# A minibinder against Pyrinomonas FlgN

The starting design was a 94-residue minibinder that lay across the helices of the FlgN protein from Pyrinomonas. All structures and binding outcomes described here came from computation, and none was measured.

Target sequence: MALKKINAHADSLIELLIAQCRDLERLLELSRREAAALEREDFSALLETVRERATLGERLEVYHRQLAELRAEMGEDLAPGLKNEWASRTIELAMEIQAQDAETRAALILMRQKTGEQLALLKQARHQVSAYLNEGRRLPIACDRLA

Starting design: MKKKEAIEKFKKAIKKGPDAFEKLIEELEKKGINPEDVIEEIIEELEKGDLSPDEKSDLISIMFDLLFFLLFYDYKKFVKLFMEEFKEFTEDDE

The predicted pose of the binder on its target:
């Protein structure tokens, strides 16, 4: 009875660790898709990846809570060798995700500055011409169809 | 509350700083207005192409700040927690 319960907890721990790593792998792929969407200035595609990221984040929070509960019930080192392998994989994925997200953050900052500069140029041109210009359609980024 | 009313509130919050911006997001979520829906509304307004440069600048600033929040604050905190939880393994490496 006690051995069977210990084996059931160990199986649950392994299943949670695997699910967590699979979702982190998905999150890394998503992070790369977000960077690609931003590079194309495809904000609609970026928004869709952001929505998918929210779903993954909710699942990852559930795994985190369940793992914490199992660790509290099982003690420190029920399966130390297996824990070390999944810990290394999790850290590797988290580091890669953070690196990709840092690149995406830098690209967002640069694009915001570039877009602001293009809008400032458009405002200057409109002031000088006082004409019937259709705003934004003349500058691809400033009128951006977000495609 | 409407998405356009939310946009006007974000215009004011962005001038007050990041804390006011984040608090407004939380307030609107309690009322059922998600940041993603506000971004979608902004994209639609920008696609219409009938905005002044000042109006475009405001909308684009809000969109980027909402994107920073969605991509950075909720998730980065979670990834940081994973690294702190397993910090022992990385610090034991030479």

The binder's helix 3 met target F43, L47 and R51, while its long helix 4 supplied most of the interface. Near the start of helix 4, binder F64 nestled among target F43, L108, M111 and R112; toward its end, binder F82 and F86 covered the surface around target T90. Salt bridges linked binder D37 and E40 to target R51, D54 to target K123, D65 to target R112 and E85 to target R71.

Each variant was made from, and compared with, the best design so far. Mutations always refer to the binder.

## D65M, L81V and E85N

These helix 4 mutations were computed to be unfavorable, and were dropped. They removed the acids paired with target R112 and R71 and shortened a side chain touching target H64. The variant could not be placed reliably, and no single mutation could be blamed.

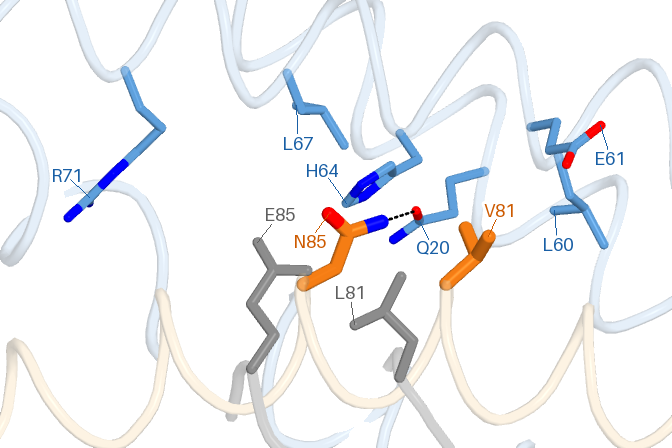
E85N and L81V near target H64 and R71, with old side chains gray, new ones orange and target residues blue. These views use one predicted model apiece and draw its polar contacts as dashes; the text follows the consensus of the predictions, so the two can differ.

## E85L

On its own, E85L was also computed to be unfavorable. The glutamate had hydrogen-bonded to target H64 and paired with target R71. Leucine can do neither, which may explain why the binding arrangement became uncertain. The starting design stayed.

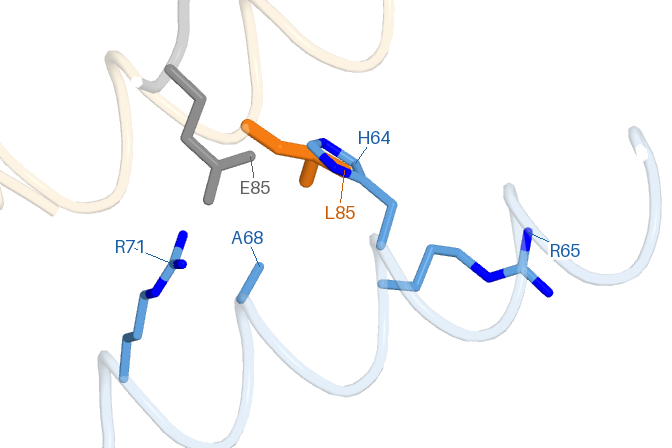
E85L near target H64 and R71, with the variant overlaid on the earlier design's pose.

## Y75D and F78I

The computed effect of this helix 4 pair was neutral, and it was not kept. D75 gave up the tyrosine's contacts with target L27 and R53, while I78 still met target L60 and E61 and added G57. New contacts elsewhere, including a salt bridge from binder D92 to target K83, may have offset the loss.

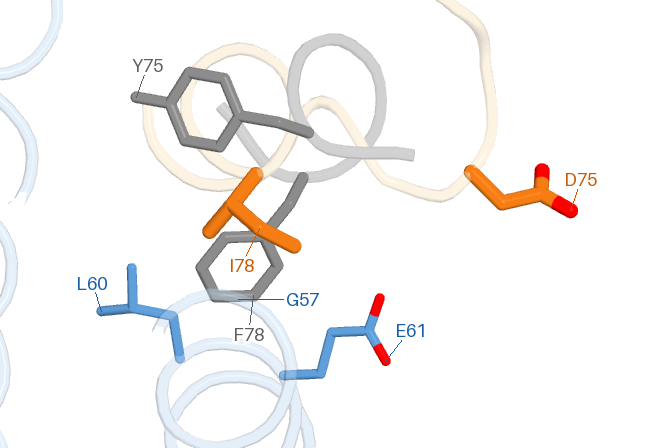
Y75D and F78I near target G57, L60 and E61, with the old binder overlaid on the new pose.

## F68Y and L71I

Together, these mutations were computed to be favorable and were carried forward. In the middle of helix 4, Y68 lay against target R105, L108 and I109 just as phenylalanine had, while I71 kept target E34 but lost V50. The contacts offered no clear reason for the gain.

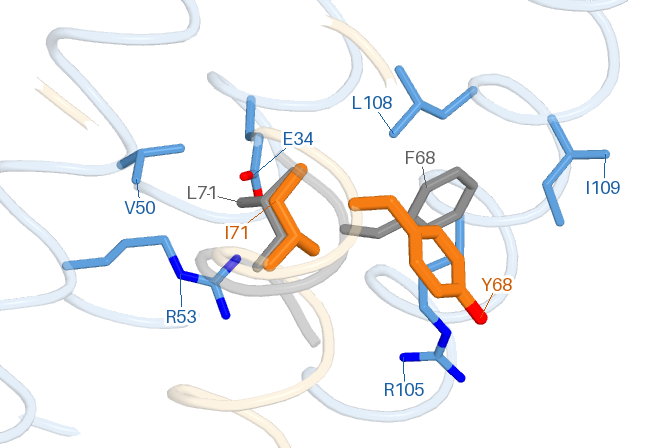
F68Y and L71I among target E34, V50, R105, L108 and I109.

## E36Q, S61E and K76Y

This combination was computed to be strongly unfavorable and was discarded. E36 had rested against target L47 and R51, S61 had grazed target R112, and K76 had no lasting partner by this stage. With no dependable model of the new complex, the cause remained unclear.

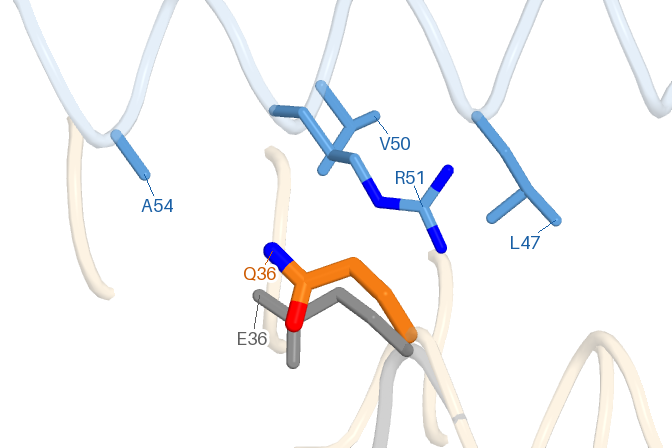
E36Q beside target L47 and R51.

## L67F, D74Q and L81K

These helix 4 mutations were computed to be strongly favorable, giving a new best design so far. Binder L67 had reached only target L46, whereas F67 spread across target F43, L46, L47, V50 and L108. Q74 brushed target R53 and A54, where aspartate had been unengaged, and K81 retained the contact with target H64. A larger side chain filling a hydrophobic patch was a plausible explanation, but L67F was not tested alone.

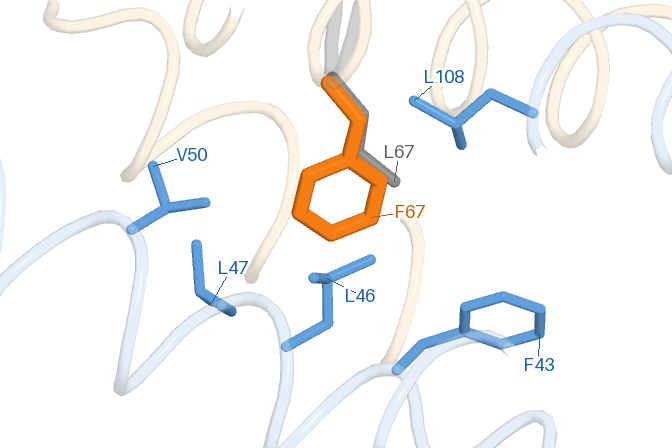
L67F among target F43, L46, L47, V50 and L108.

## F89Y

F89Y made little computed difference and was not kept. Near the end of helix 4, the ring stayed against target R71 and exchanged target L82 for A87, which binder F86 released. The contacts seemed merely to have been redistributed.

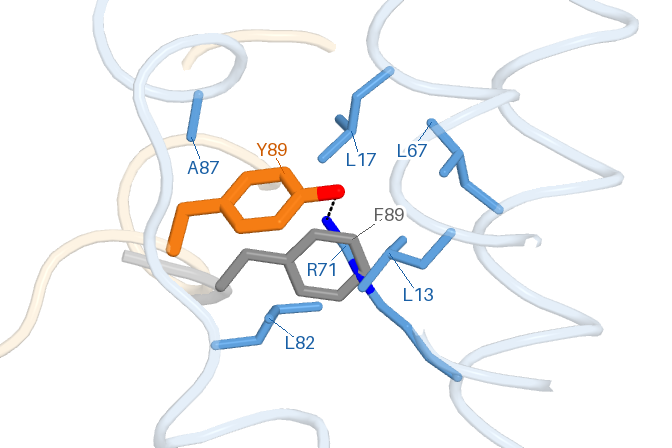
F89Y near target R71, L82 and A87.

## E40I, F67L and E85P

The variant was computed to be unfavorable and was set aside. I40 lost the salt bridge to target R51, the smaller binder L67 kept only target F43 and L108, and P85 lost the hydrogen bond to target H64. Proline can also distort a helix. The binder shifted, pulling its E36 and D37 away from target R51. Any of these changes could have contributed.

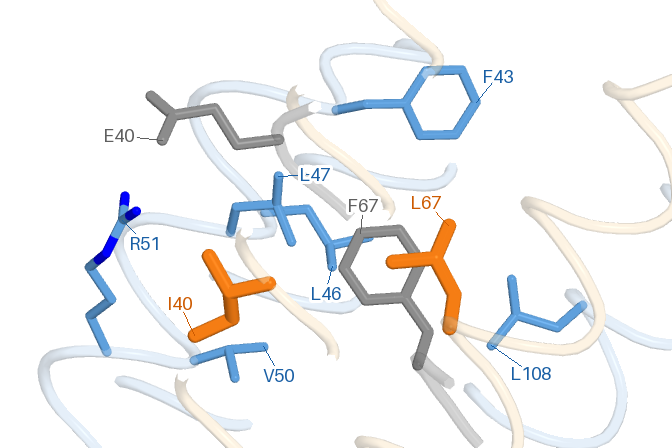
F67L and E40I near target F43, L47, R51 and L108.

## M63L, F78R and E94Y

Computation rated these mutations unfavorable, so they were dropped. L63 kept methionine's contact with target F43, and position 94, in the terminal loop, remained unengaged. R78 only skimmed target A54, G57, E58 and E61, forming no salt bridge in place of the ring's packing against E61. Binder I71 also lost target E34 and D101, so the cost may have been spread out.

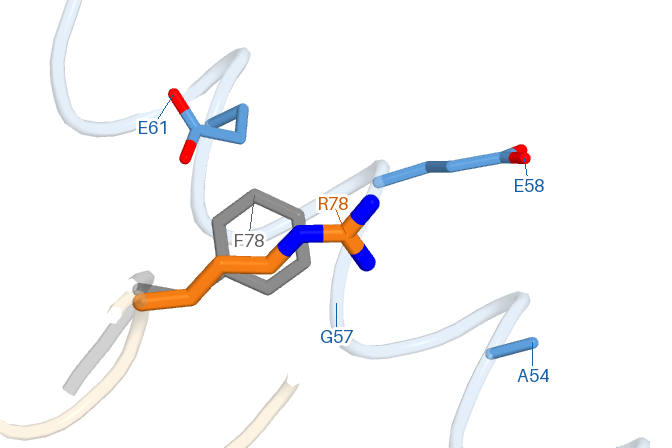
F78R near target A54, G57, E58 and E61.

## S61I

S61I was computed to be favorable and joined the best design so far. Serine, early in helix 4, had only grazed target R112; isoleucine settled against both R112 and T115. Arginine's carbon chain and threonine's methyl group offer nonpolar surface, which the larger side chain probably covered better. Nearby, binder D54 switched its salt bridge from target K123 to R126.

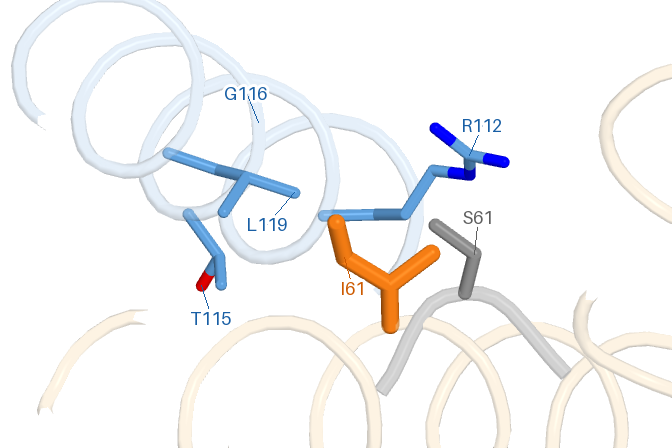
S61I beside target R112 and T115.

## D58L

The computed outcome of D58L was essentially unchanged, and aspartate stayed. It had made only glancing contact with target L119, and leucine found no lasting partner. This helix 4 position apparently lay too far out for added hydrophobicity to help.

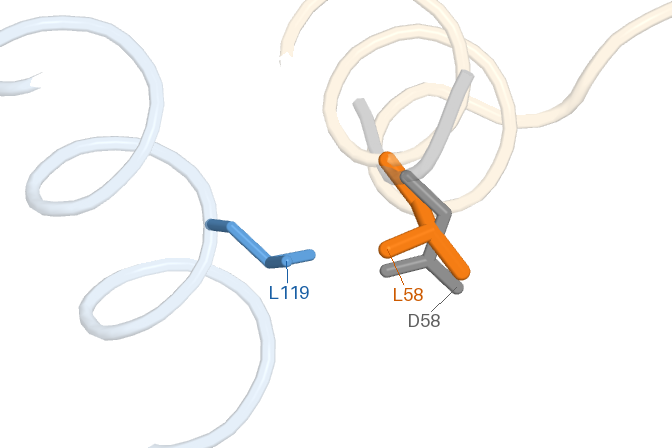
D58L near target L119.

## F89N

F89N was computed to be neutral and was not adopted. Asparagine surrendered the ring's contacts with target R71 and L82, suggesting, as F89Y had, that this end position contributed little.

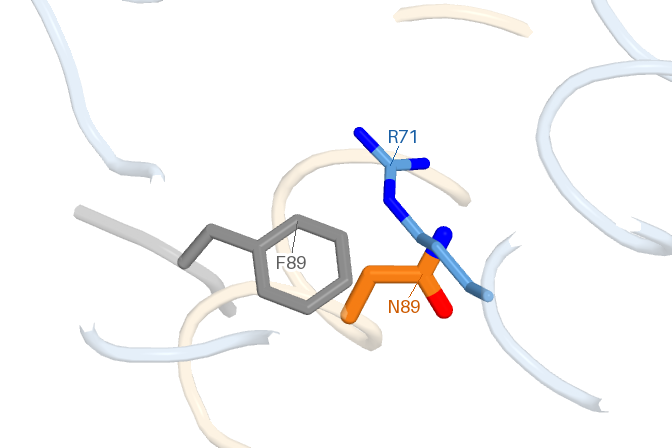
F89N near target R71, with the old binder overlaid on the new pose.

## F67N and E85Y

This pair was computed to be strongly unfavorable and was rejected. It replaced the ring on the target's F43, L46, L47, V50 and L108 patch with a small polar group, and removed the acid beside target H64 and R71. No reliable arrangement emerged. Both losses probably mattered, though their shares were unknown.

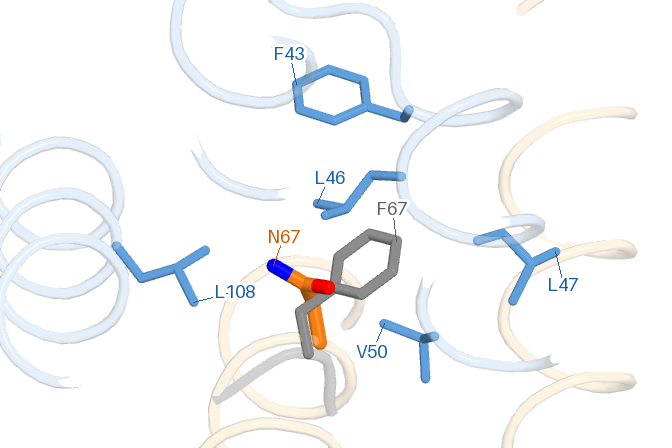
F67N near target F43, L46, L47, V50 and L108, with the variant overlaid on the earlier design's pose.

## F72D

Changing F72 to aspartate was computed to be favorable, and the mutation was kept. The ring, midway along helix 4, had leaned on target R105. Aspartate preserved that contact and added a salt bridge, so charge pairing was the likely benefit, although contacts farther along the helix also rearranged.

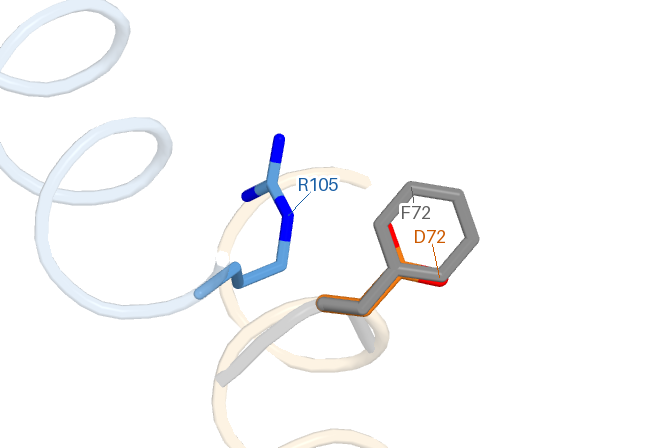
F72D beside target R105.

## D37E

D37E had no appreciable computed effect and was left out. The longer acid on helix 3 lost the salt bridge to target R51 and merely brushed it, suggesting that this pairing was dispensable.

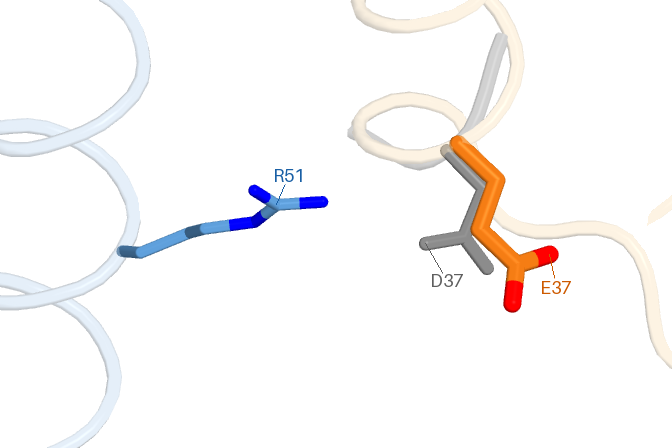
D37E beside target R51.

## E36K, I43V and E85D

These mutations were computed to be neutral overall and were not retained. K36 added target V50 to its contacts with L47 and R51, while V43 kept target F43 but lost L47. D85 preserved the hydrogen bond to target H64 and made a backbone hydrogen bond with target R71. Keeping an acid there may explain why this substitution was tolerated.

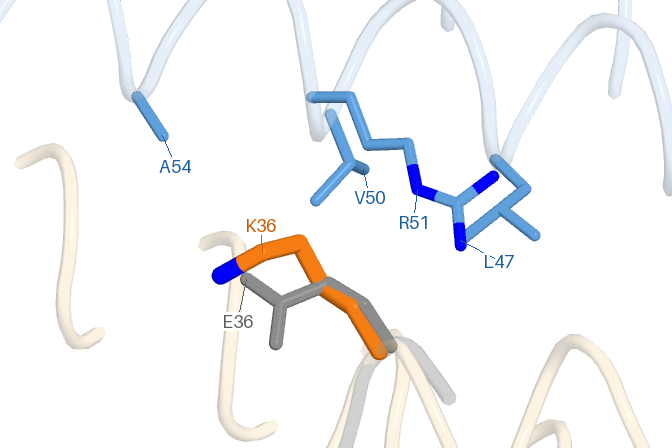
E36K near target L47, V50 and R51.

## E40K

Reversing this charge left the computed outcome about level, and glutamate stayed. Lysine still lay against target L47 but put a positive charge near target R51 in place of a salt bridge. Charge at this part of helix 3 seemed to matter little.

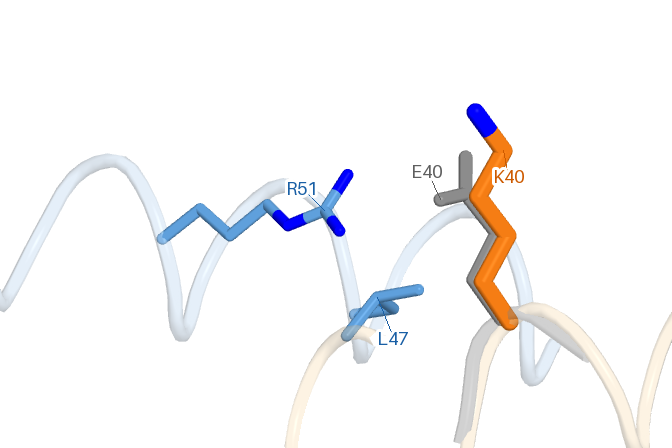
E40K beside target L47 and R51.

## E36P and D93L

The pair was computed to be neither favorable nor unfavorable, and was not kept. P36 retained target R51 but lost L47, while L93, at the end of helix 4, gained a contact with target K83. These peripheral changes may have cancelled, or both been minor.

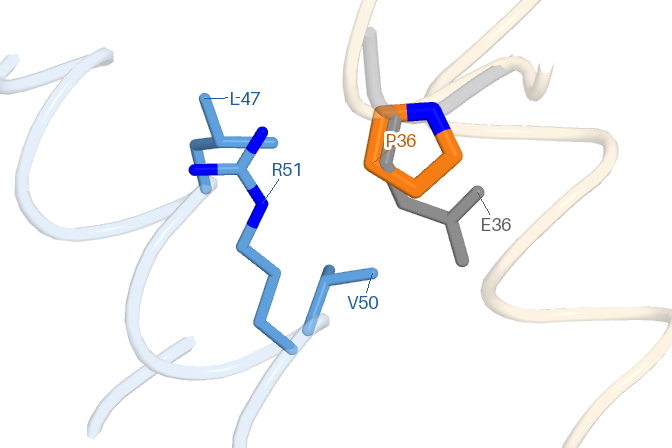
E36P near target L47, V50 and R51.

## The final design

The best design overall carried S61I, L67F, F68Y, L71I, F72D, D74Q and L81K, all in helix 4. It was computed to be far more favorable than the start, with a confidently predicted interface. In it, binder Q74 hydrogen-bonded to the backbone of target V50, and binder K81 paired with target E61.

Final design: MKKKEAIEKFKKAIKKGPDAFEKLIEELEKKGINPEDVIEEIIEELEKGDLSPDEKSDLIIIMFDLFYFLIDYQYKKFVKKFMEEFKEFTEDDE

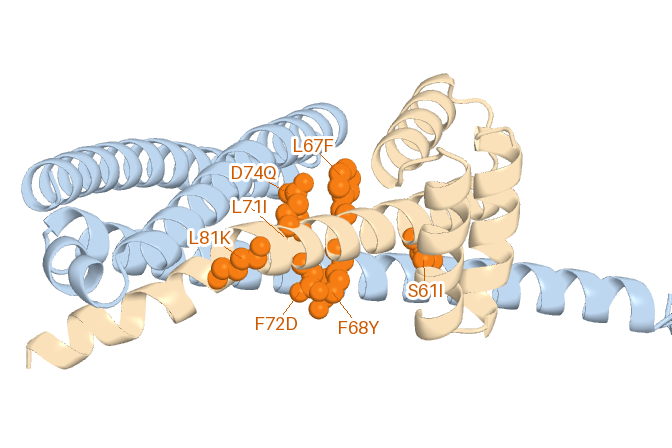
The final complex, with the target pale blue, the binder pale orange and side chains that differ from the start as orange spheres.

## What this target wants from a binder

The predictions favored a long helix with large hydrophobic side chains at its main contacts. These included phenylalanine at binder position 67, on target F43, L46, L47, V50 and L108, and isoleucine at 61, against target R112 and T115. Binder F64, F82 and F86 also made broad contacts, but were never varied. Y68 with I71, and Q74 and K81 with F67, were favored only as groups.

Acids were favored at binder position 72, facing target R105, and at 85, beside target H64 and R71. Binder D65 paired with target R112, though its value was never isolated.

The predictions argued against losing the acid at 85 and, less certainly, against shrinking the ring at 67 or placing arginine at 78. They showed little preference among the residues tried singly at binder positions 37, 40, 58 and 89.